# Reading a nanobody's interface with RelE

The starting design is a nanobody that lies across a largely hydrophobic patch of the translation repressor RelE from Gallibacterium anatis, touching it with all three CDR loops and part of its framework.

Target sequence: MAKFNLNAKNSFKRDAKKNLDLFFTAEWLEVINCLVNRISMPDKYCDHQLKGKLKVFRKCHVRPDLLLVYSVNEKLKQIELIRLASHSDLF

Starting nanobody: QVQLVESGGGLVQAGDSLRLSCAASGRTSGITIMGWFRQAPGKERERVASILWDSGDTDYADSVKGRFTISRDNAKRTLYLQMNTLKPEDTAVYYCAATVLWVRIYWGQGTQVTVSS

Predicted starting complex, target first:
Amino acid sequence: MAKFNLNAKNSFKRDAKKNLDLFFTAEWLEVINCLVNRISMPDKYCDHQLKGKLKVFRKCHVRPDLLLVYSVNEKLKQIELIRLASHSDLF
Amino acid sequence: QVQLVESGGGLVQAGDSLRLSCAASGRTSGITIMGWFRQAPGKERERVASILWDSGDTDYADSVKGRFTISRDNAKRTLYLQMNTLKPEDTAVYYCAATVLWVRIYWGQGTQVTVSS
């Protein structure tokens, strides 16, 4: 039973259009199930809090050069999906 | 839950066309992405095409680009795959798949497509 729901921001939906090969893959399912069940991700996904003014956000590597940027809203019990893009497109 | 039922498979000759359908029923309101996959004997299942349900944006495997077209009918909750210029290497069981709320995947039982030379 999922503890948190997903909310996909429009920015994520725009990024998802470019990555439609991802959403049936084992890596996507593993990352997303960890997020909605509040389980620690395996180390290979390199899940980290962003720094500075972006510290409300986290990122993980769904693929080596494909990053999911997300945030956790504890009050609403929601995972907010923000971006899905390469490192170069984000930074 | 979501049930997916494929239809339209069959035996055809190289160069022929087929149109596959996948009817979605049950709690379909949360479908986010649908796709077609195929599995030939002795091979791993591979993605053929995907469609983002709300926007209609599509993506195709290189092996089928220009020959196959994925589409959907929102009112009928039905996914289609138009397969043109079929080749013997397209022979496989074709599966419909859907993601619900980006998380849960449902699979159909498959429909056989056989392309003779």

Residues are numbered sequentially along each chain, without an antibody numbering scheme. The structures and the direction of every binding change are computed predictions, unconfirmed by measurement.

The nanobody's Ile33, Phe37, Ala97, Thr99 and Ile105 surround Phe24, on a RelE loop. In CDR2, Ser50, Leu52, Asp57 and Asp59 cover RelE's Lys17 and Leu20, while Trp102 and Val103 of CDR3 reach toward the target's helices and strands. Each mutant is built from the best design so far and compared with it.

## Across the CDR loops

Q: What happens when the nanobody's tryptophan 102 is changed to leucine?

A: The mutant is less likely to bind, by the model. This CDR3 tryptophan lies against RelE's Ala8, Phe12, Ala16 and Phe23. Leucine keeps Phe23 and a backbone hydrogen bond to Trp28, which it also leans on, but seems too small to span the site. The nanobody's Val103 gains a backbone hydrogen bond to RelE's Asn33, while its Ser50 loses one to the backbone of RelE's Leu20.

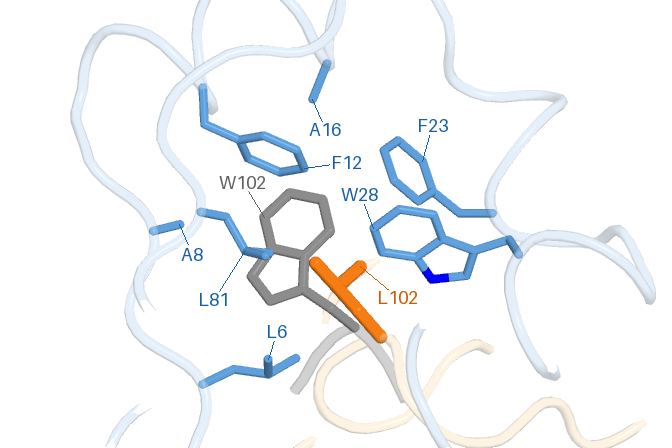
Tryptophan 102 (old, gray) to leucine (new, orange), with RelE residues including Phe12, Phe23 and Trp28 in blue. Here and below, any dashes link polar atoms that lie close in one sampled model; the discussion ignores those that don't recur across predictions.

Q: How does aspartate 57 to valine, in CDR2, fare?

A: This swap is predicted to be harmful. Valine still touches RelE's Lys17 but has no charge to sustain the aspartate's salt bridge. That loss probably matters, although the nanobody's Ser50 also gives up its hydrogen bond.

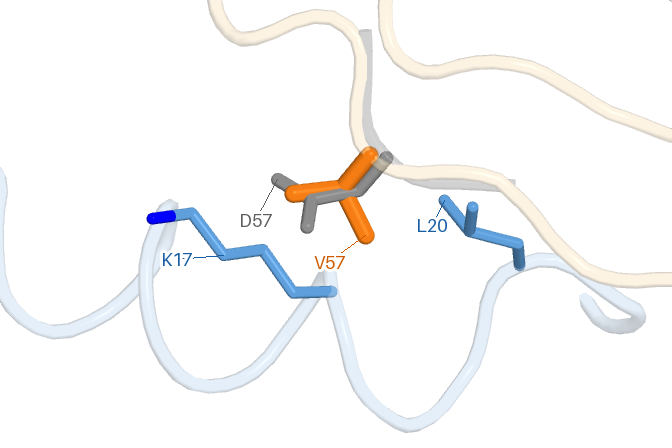
Aspartate 57 to valine, beside RelE's Lys17 and Leu20.

Q: What about methionine 34 to tyrosine, in CDR1?

A: By the model, binding becomes far less likely. Either residue only grazes RelE's Phe24, yet the nanobody loses the Ser50 hydrogen bond and Trp102's contact with the target's Ala8. This position usually points into a nanobody's core, so a bulky ring may displace the loops around it.

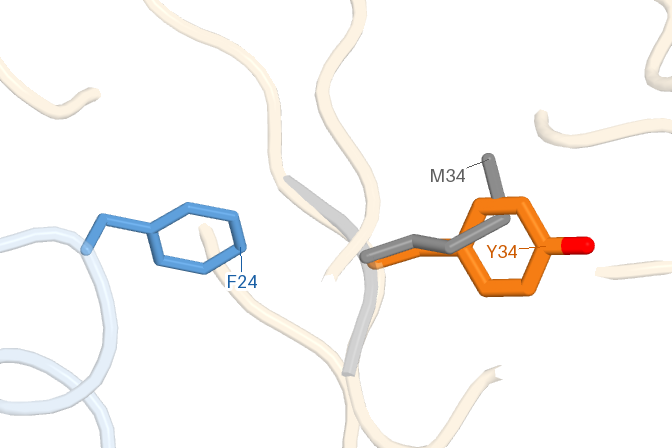
Methionine 34 to tyrosine, near RelE's Phe24.

Q: What follows from valine 103 to alanine, in CDR3?

A: The swap is predicted to be helpful, and this mutant becomes the best design so far. Valine rests against RelE's Leu6 and Ile32, whereas alanine only brushes those two and Leu29. Lighter contact does not explain the gain.

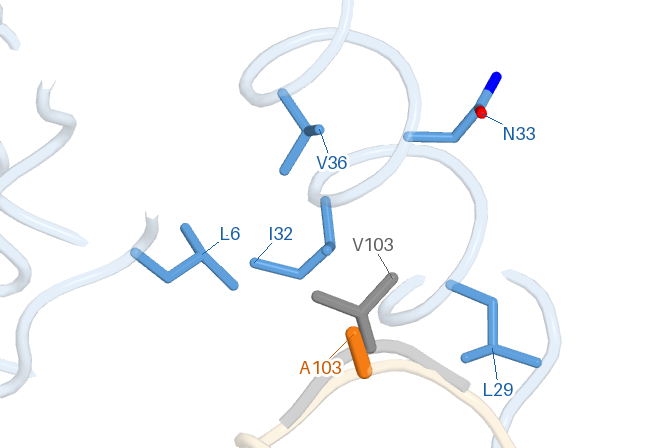
Valine 103 to alanine, facing RelE's Leu6, Leu29 and Ile32.

## The face over RelE's Lys17, Leu20 and Phe24

Q: In the design carrying Ala103, what does leucine 52 to glutamate do?

A: It is predicted to be very harmful. This CDR2 leucine touches RelE's Lys17 and Leu20, but glutamate keeps only Leu20. A negative charge near a lysine looks attractive, yet no salt bridge forms, so the charge may be poorly placed.

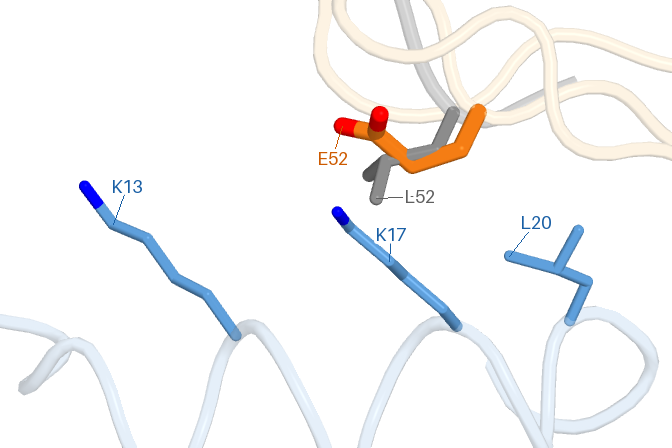
Leucine 52 to glutamate, with RelE's Lys13, Lys17 and Leu20.

Q: What if aspartate 57 to glycine is paired with alanine 97 to leucine?

A: The double mutant is much less likely to bind, by the model. Glycine abandons RelE's Lys17, salt bridge included, and just skims Leu20. In CDR3, leucine meets the target's Phe24 as alanine did, and the nanobody's Ser50 hydrogen bond disappears. Lost charge pairing and crowding are both plausible, and the two swaps cannot be judged separately.

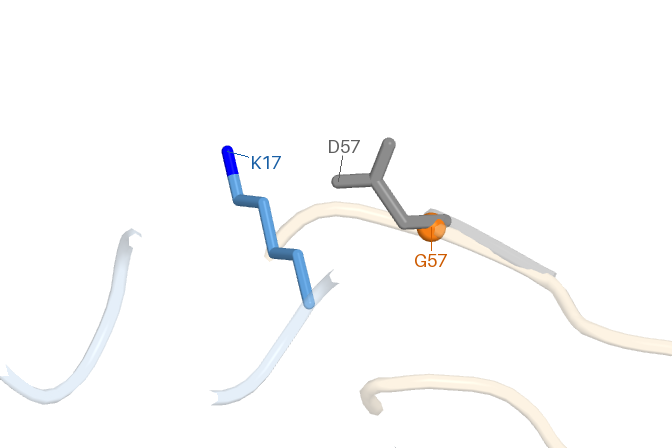
Aspartate 57 to glycine, beside RelE's Lys17.

Q: What is the effect of glycine 35 to glutamine, in CDR1?

A: The prediction is that it does considerable harm. Glycine makes only faint contact with RelE's Phe24, and glutamine does no more with Phe24 and Leu20. Meanwhile the nanobody's Ile33 comes off Phe24 and its Ser50 loses the hydrogen bond. Having no side chain here probably leaves room for the target's loop.

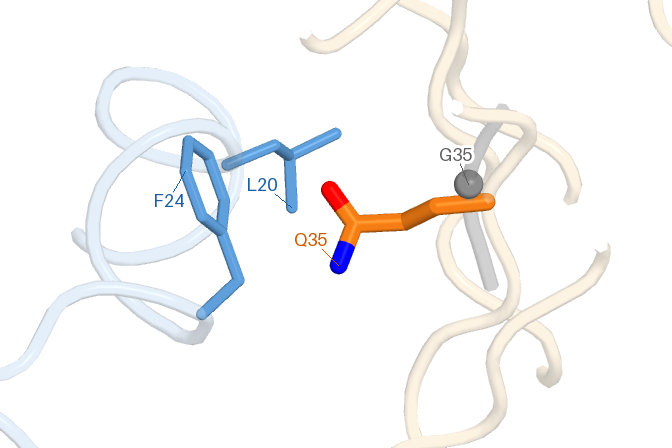
Glycine 35 to glutamine, near RelE's Leu20 and Phe24.

Q: How do isoleucine 33 to tyrosine and leucine 52 to phenylalanine fare together?

A: The pair makes binding far less likely, by the model. Isoleucine sat against RelE's Phe23 and Phe24, and leucine against Lys17 and Leu20. The mutant cannot be placed reliably on the target, so its contacts are unknown. The rings may be too bulky, but neither can be singled out.

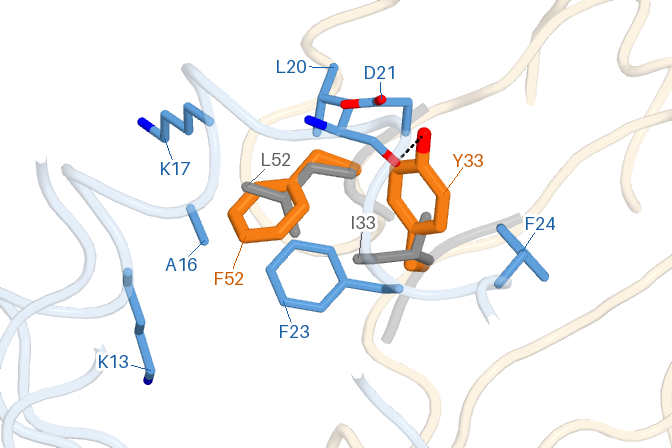
Isoleucine 33 to tyrosine and leucine 52 to phenylalanine, with RelE's Lys17, Leu20, Phe23 and Phe24.

Q: And isoleucine 33 to alanine, in CDR1?

A: This one is predicted to be harmful. Alanine keeps RelE's Phe24 but no longer reaches Phe23. The nanobody's Leu52 picks up the target's Ala16, while its Ser50 loses both packing and hydrogen bonding with Leu20. Isoleucine appears to supply useful hydrophobic bulk.

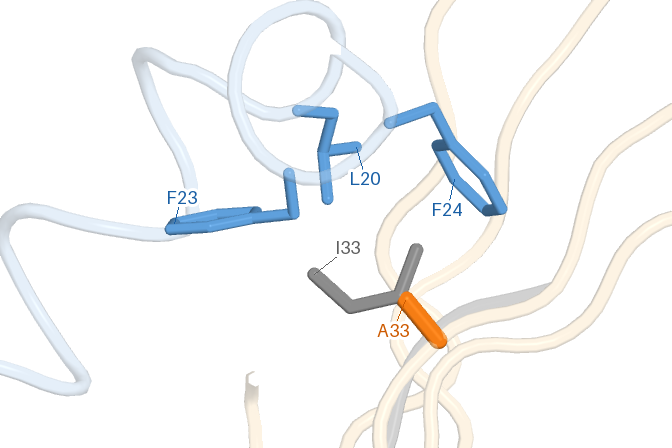
Isoleucine 33 to alanine, with RelE's Leu20, Phe23 and Phe24.

Q: What comes of combining glycine 35 to lysine with threonine 99 to isoleucine?

A: By the model, this mutant is much less likely to bind. Glycine lay at the edge of RelE's Phe24, and the CDR3 threonine touched Phe23 and Phe24. No dependable arrangement of the new complex emerges. Lysine may crowd the space as glutamine seemed to, though the isoleucine could contribute too.

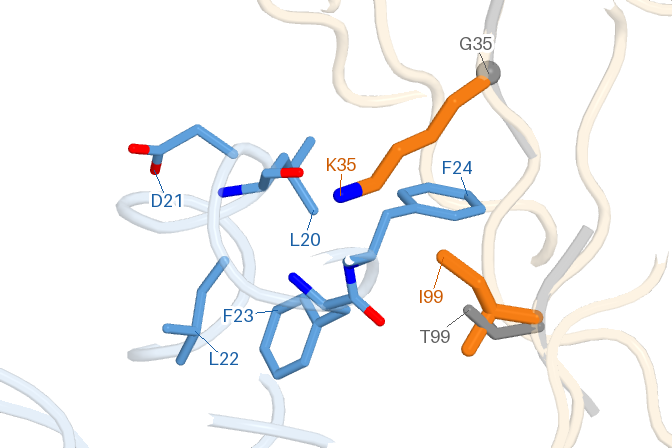
Glycine 35 to lysine and threonine 99 to isoleucine, laid onto the earlier design's pose beside RelE's Leu20, Phe23 and Phe24.

Q: What does leucine 52 to asparagine do?

A: It is predicted to be strongly harmful. Leucine's close contacts with RelE's Lys17 and Leu20 become glancing ones, and the nanobody's Asp57 loses its salt bridge to Lys17. The neutral amide seems a poor partner for that lysine, despite being similar to leucine in shape.

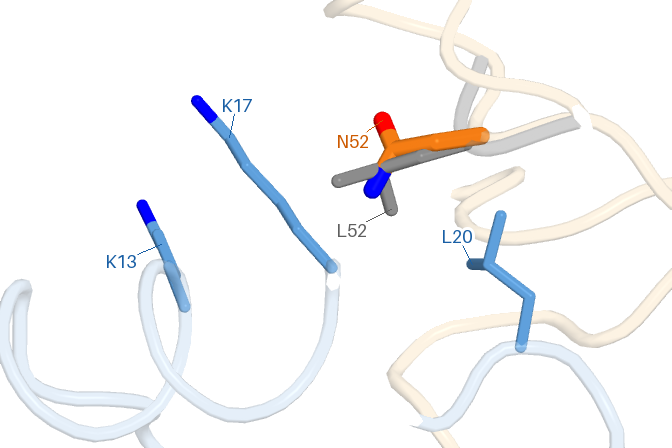
Leucine 52 to asparagine, with RelE's Lys13, Lys17 and Leu20.

## CDR3 beside RelE's Phe23 and Phe24

Q: What results from threonine 99 to asparagine?

A: The mutant is more likely to bind, by the model, and takes over as the best design so far. Threonine rested against RelE's Phe23 and Phe24. Asparagine keeps the Phe24 contact and makes a hydrogen bond to the backbone of Phe23. The likely lesson is that even a hydrophobic patch offers polar backbone atoms to a well-placed amide.

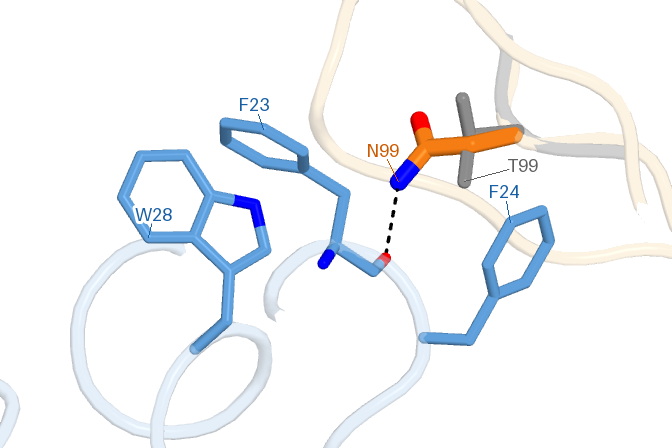
Threonine 99 to asparagine, with RelE's Phe23, Phe24 and Trp28.

Q: With Ala103 and Asn99 in place, what about isoleucine 105 to valine?

A: The swap is predicted to be harmless but brings no clear gain, so isoleucine stays. Both side chains touch RelE's Phe24 and Leu29, suggesting that either branched hydrophobic residue is large enough.

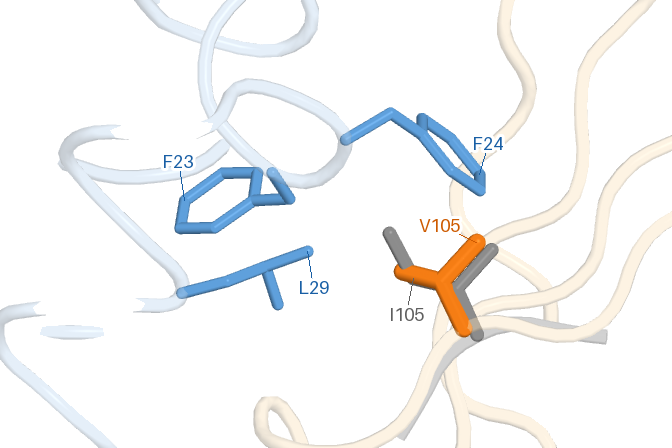
Isoleucine 105 to valine, with RelE's Phe23, Phe24 and Leu29.

## CDR2 and the tip of CDR3

Q: How does leucine 52 to aspartate fare alongside leucine 101 to asparagine?

A: Together they are predicted to be helpful, and both enter the best design so far. Aspartate retains leucine's contacts with RelE's Lys17 and Leu20, while position 101 only grazes the target's Leu6 before and after. A short acidic side chain may suit the nearby lysine, but the contacts reveal no clear cause, and neither swap can take the credit alone.

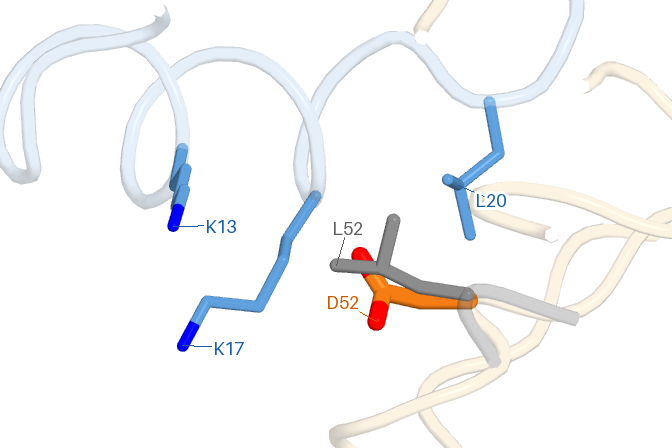
Leucine 52 to aspartate, with RelE's Lys13, Lys17 and Leu20.

Q: What happens with aspartate 59 to serine, in CDR2?

A: By the model, the mutant is about as likely to bind as before, and the swap is not kept. Serine touches RelE's Leu20 just as aspartate does, so the charge seems dispensable here. The nanobody's Asp52 slips off the target's Lys17 without an evident cost.

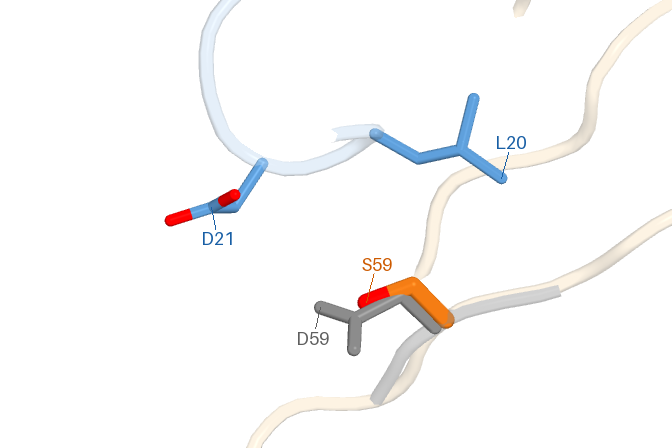
Aspartate 59 to serine, beside RelE's Leu20 and Asp21.

Q: What if the earlier swap at the CDR3 tip is reversed, alanine 103 to valine?

A: This is predicted to be neutral, and alanine remains. Valine restores closer contact with RelE's Leu6 and Ile32, to no apparent benefit. Alanine's earlier advantage does not show in this background, and the contacts do not say why.

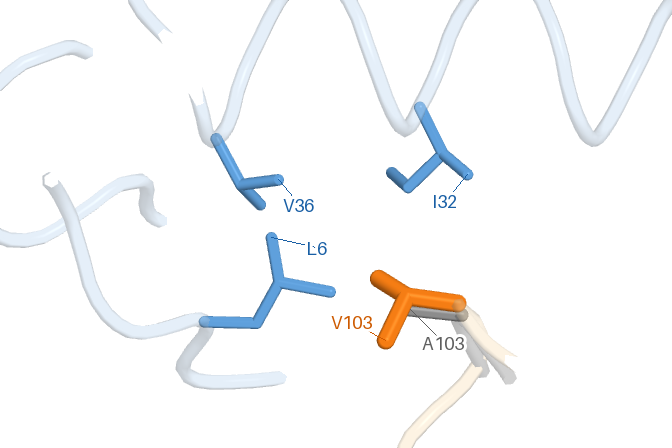
Alanine 103 to valine, facing RelE's Leu6, Ile32 and Val36.

Q: What is the result of aspartate 52 to glutamate?

A: Binding is less likely, by the model, so aspartate stays. Glutamate keeps RelE's Leu20 but loses Lys17, and the nanobody's Asp57 also stops resting against that lysine. The charge is unchanged, which suggests that the extra methylene spoils the fit.

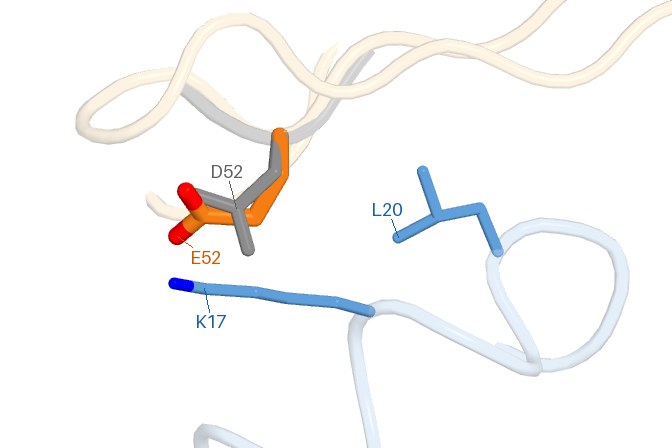
Aspartate 52 to glutamate, beside RelE's Lys17 and Leu20.

## The whole interface

The best design overall carries leucine 52 to aspartate, threonine 99 to asparagine, leucine 101 to asparagine and valine 103 to alanine. By the model, it is far more likely to bind than the starting design, and its interface is predicted with confidence.

Final nanobody: QVQLVESGGGLVQAGDSLRLSCAASGRTSGITIMGWFRQAPGKERERVASIDWDSGDTDYADSVKGRFTISRDNAKRTLYLQMNTLKPEDTAVYYCAANVNWARIYWGQGTQVTVSS

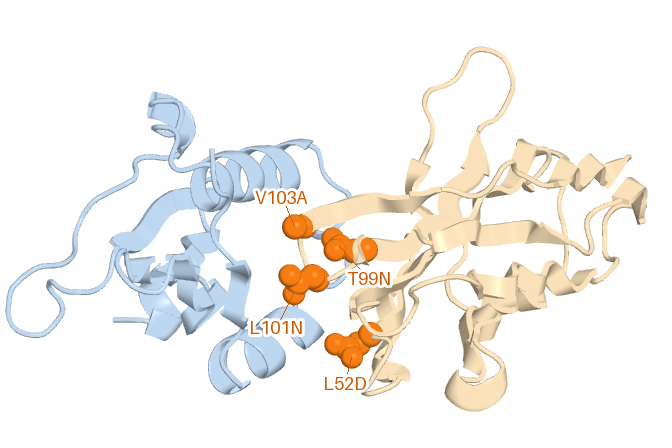
The final complex, with RelE in pale blue, the nanobody in pale orange and the side chains that differ from the start as orange spheres.

## What RelE wants from a binder

The predictions favor a hydrophobic cradle for RelE's Phe24, built from the nanobody's Ile33, Phe37, Ala97 and an isoleucine or valine at 105. They favor a large aromatic at 102, where tryptophan finally spans the target's Ala8, Phe12, Ala16, Phe23 and Leu81. At 103, alanine is enough.

Polar residues are favored where they meet the target's backbone: the nanobody's Asn99 bonds to RelE's Phe23, and its Ser50 to Leu20. Near the target's Lys17, the preferred design has aspartates at 57 and 52, the latter introduced together with Asn101. Asp57 ends up touching that lysine without its original salt bridge. Position 59 accepts aspartate or serine.

The predictions argue against glutamate or asparagine at 52, valine at 57, and shrinking Ile33 or Trp102. They also warn against added bulk at Met34 or Gly35, where positions that make little direct contact appear to let the rest of the interface close.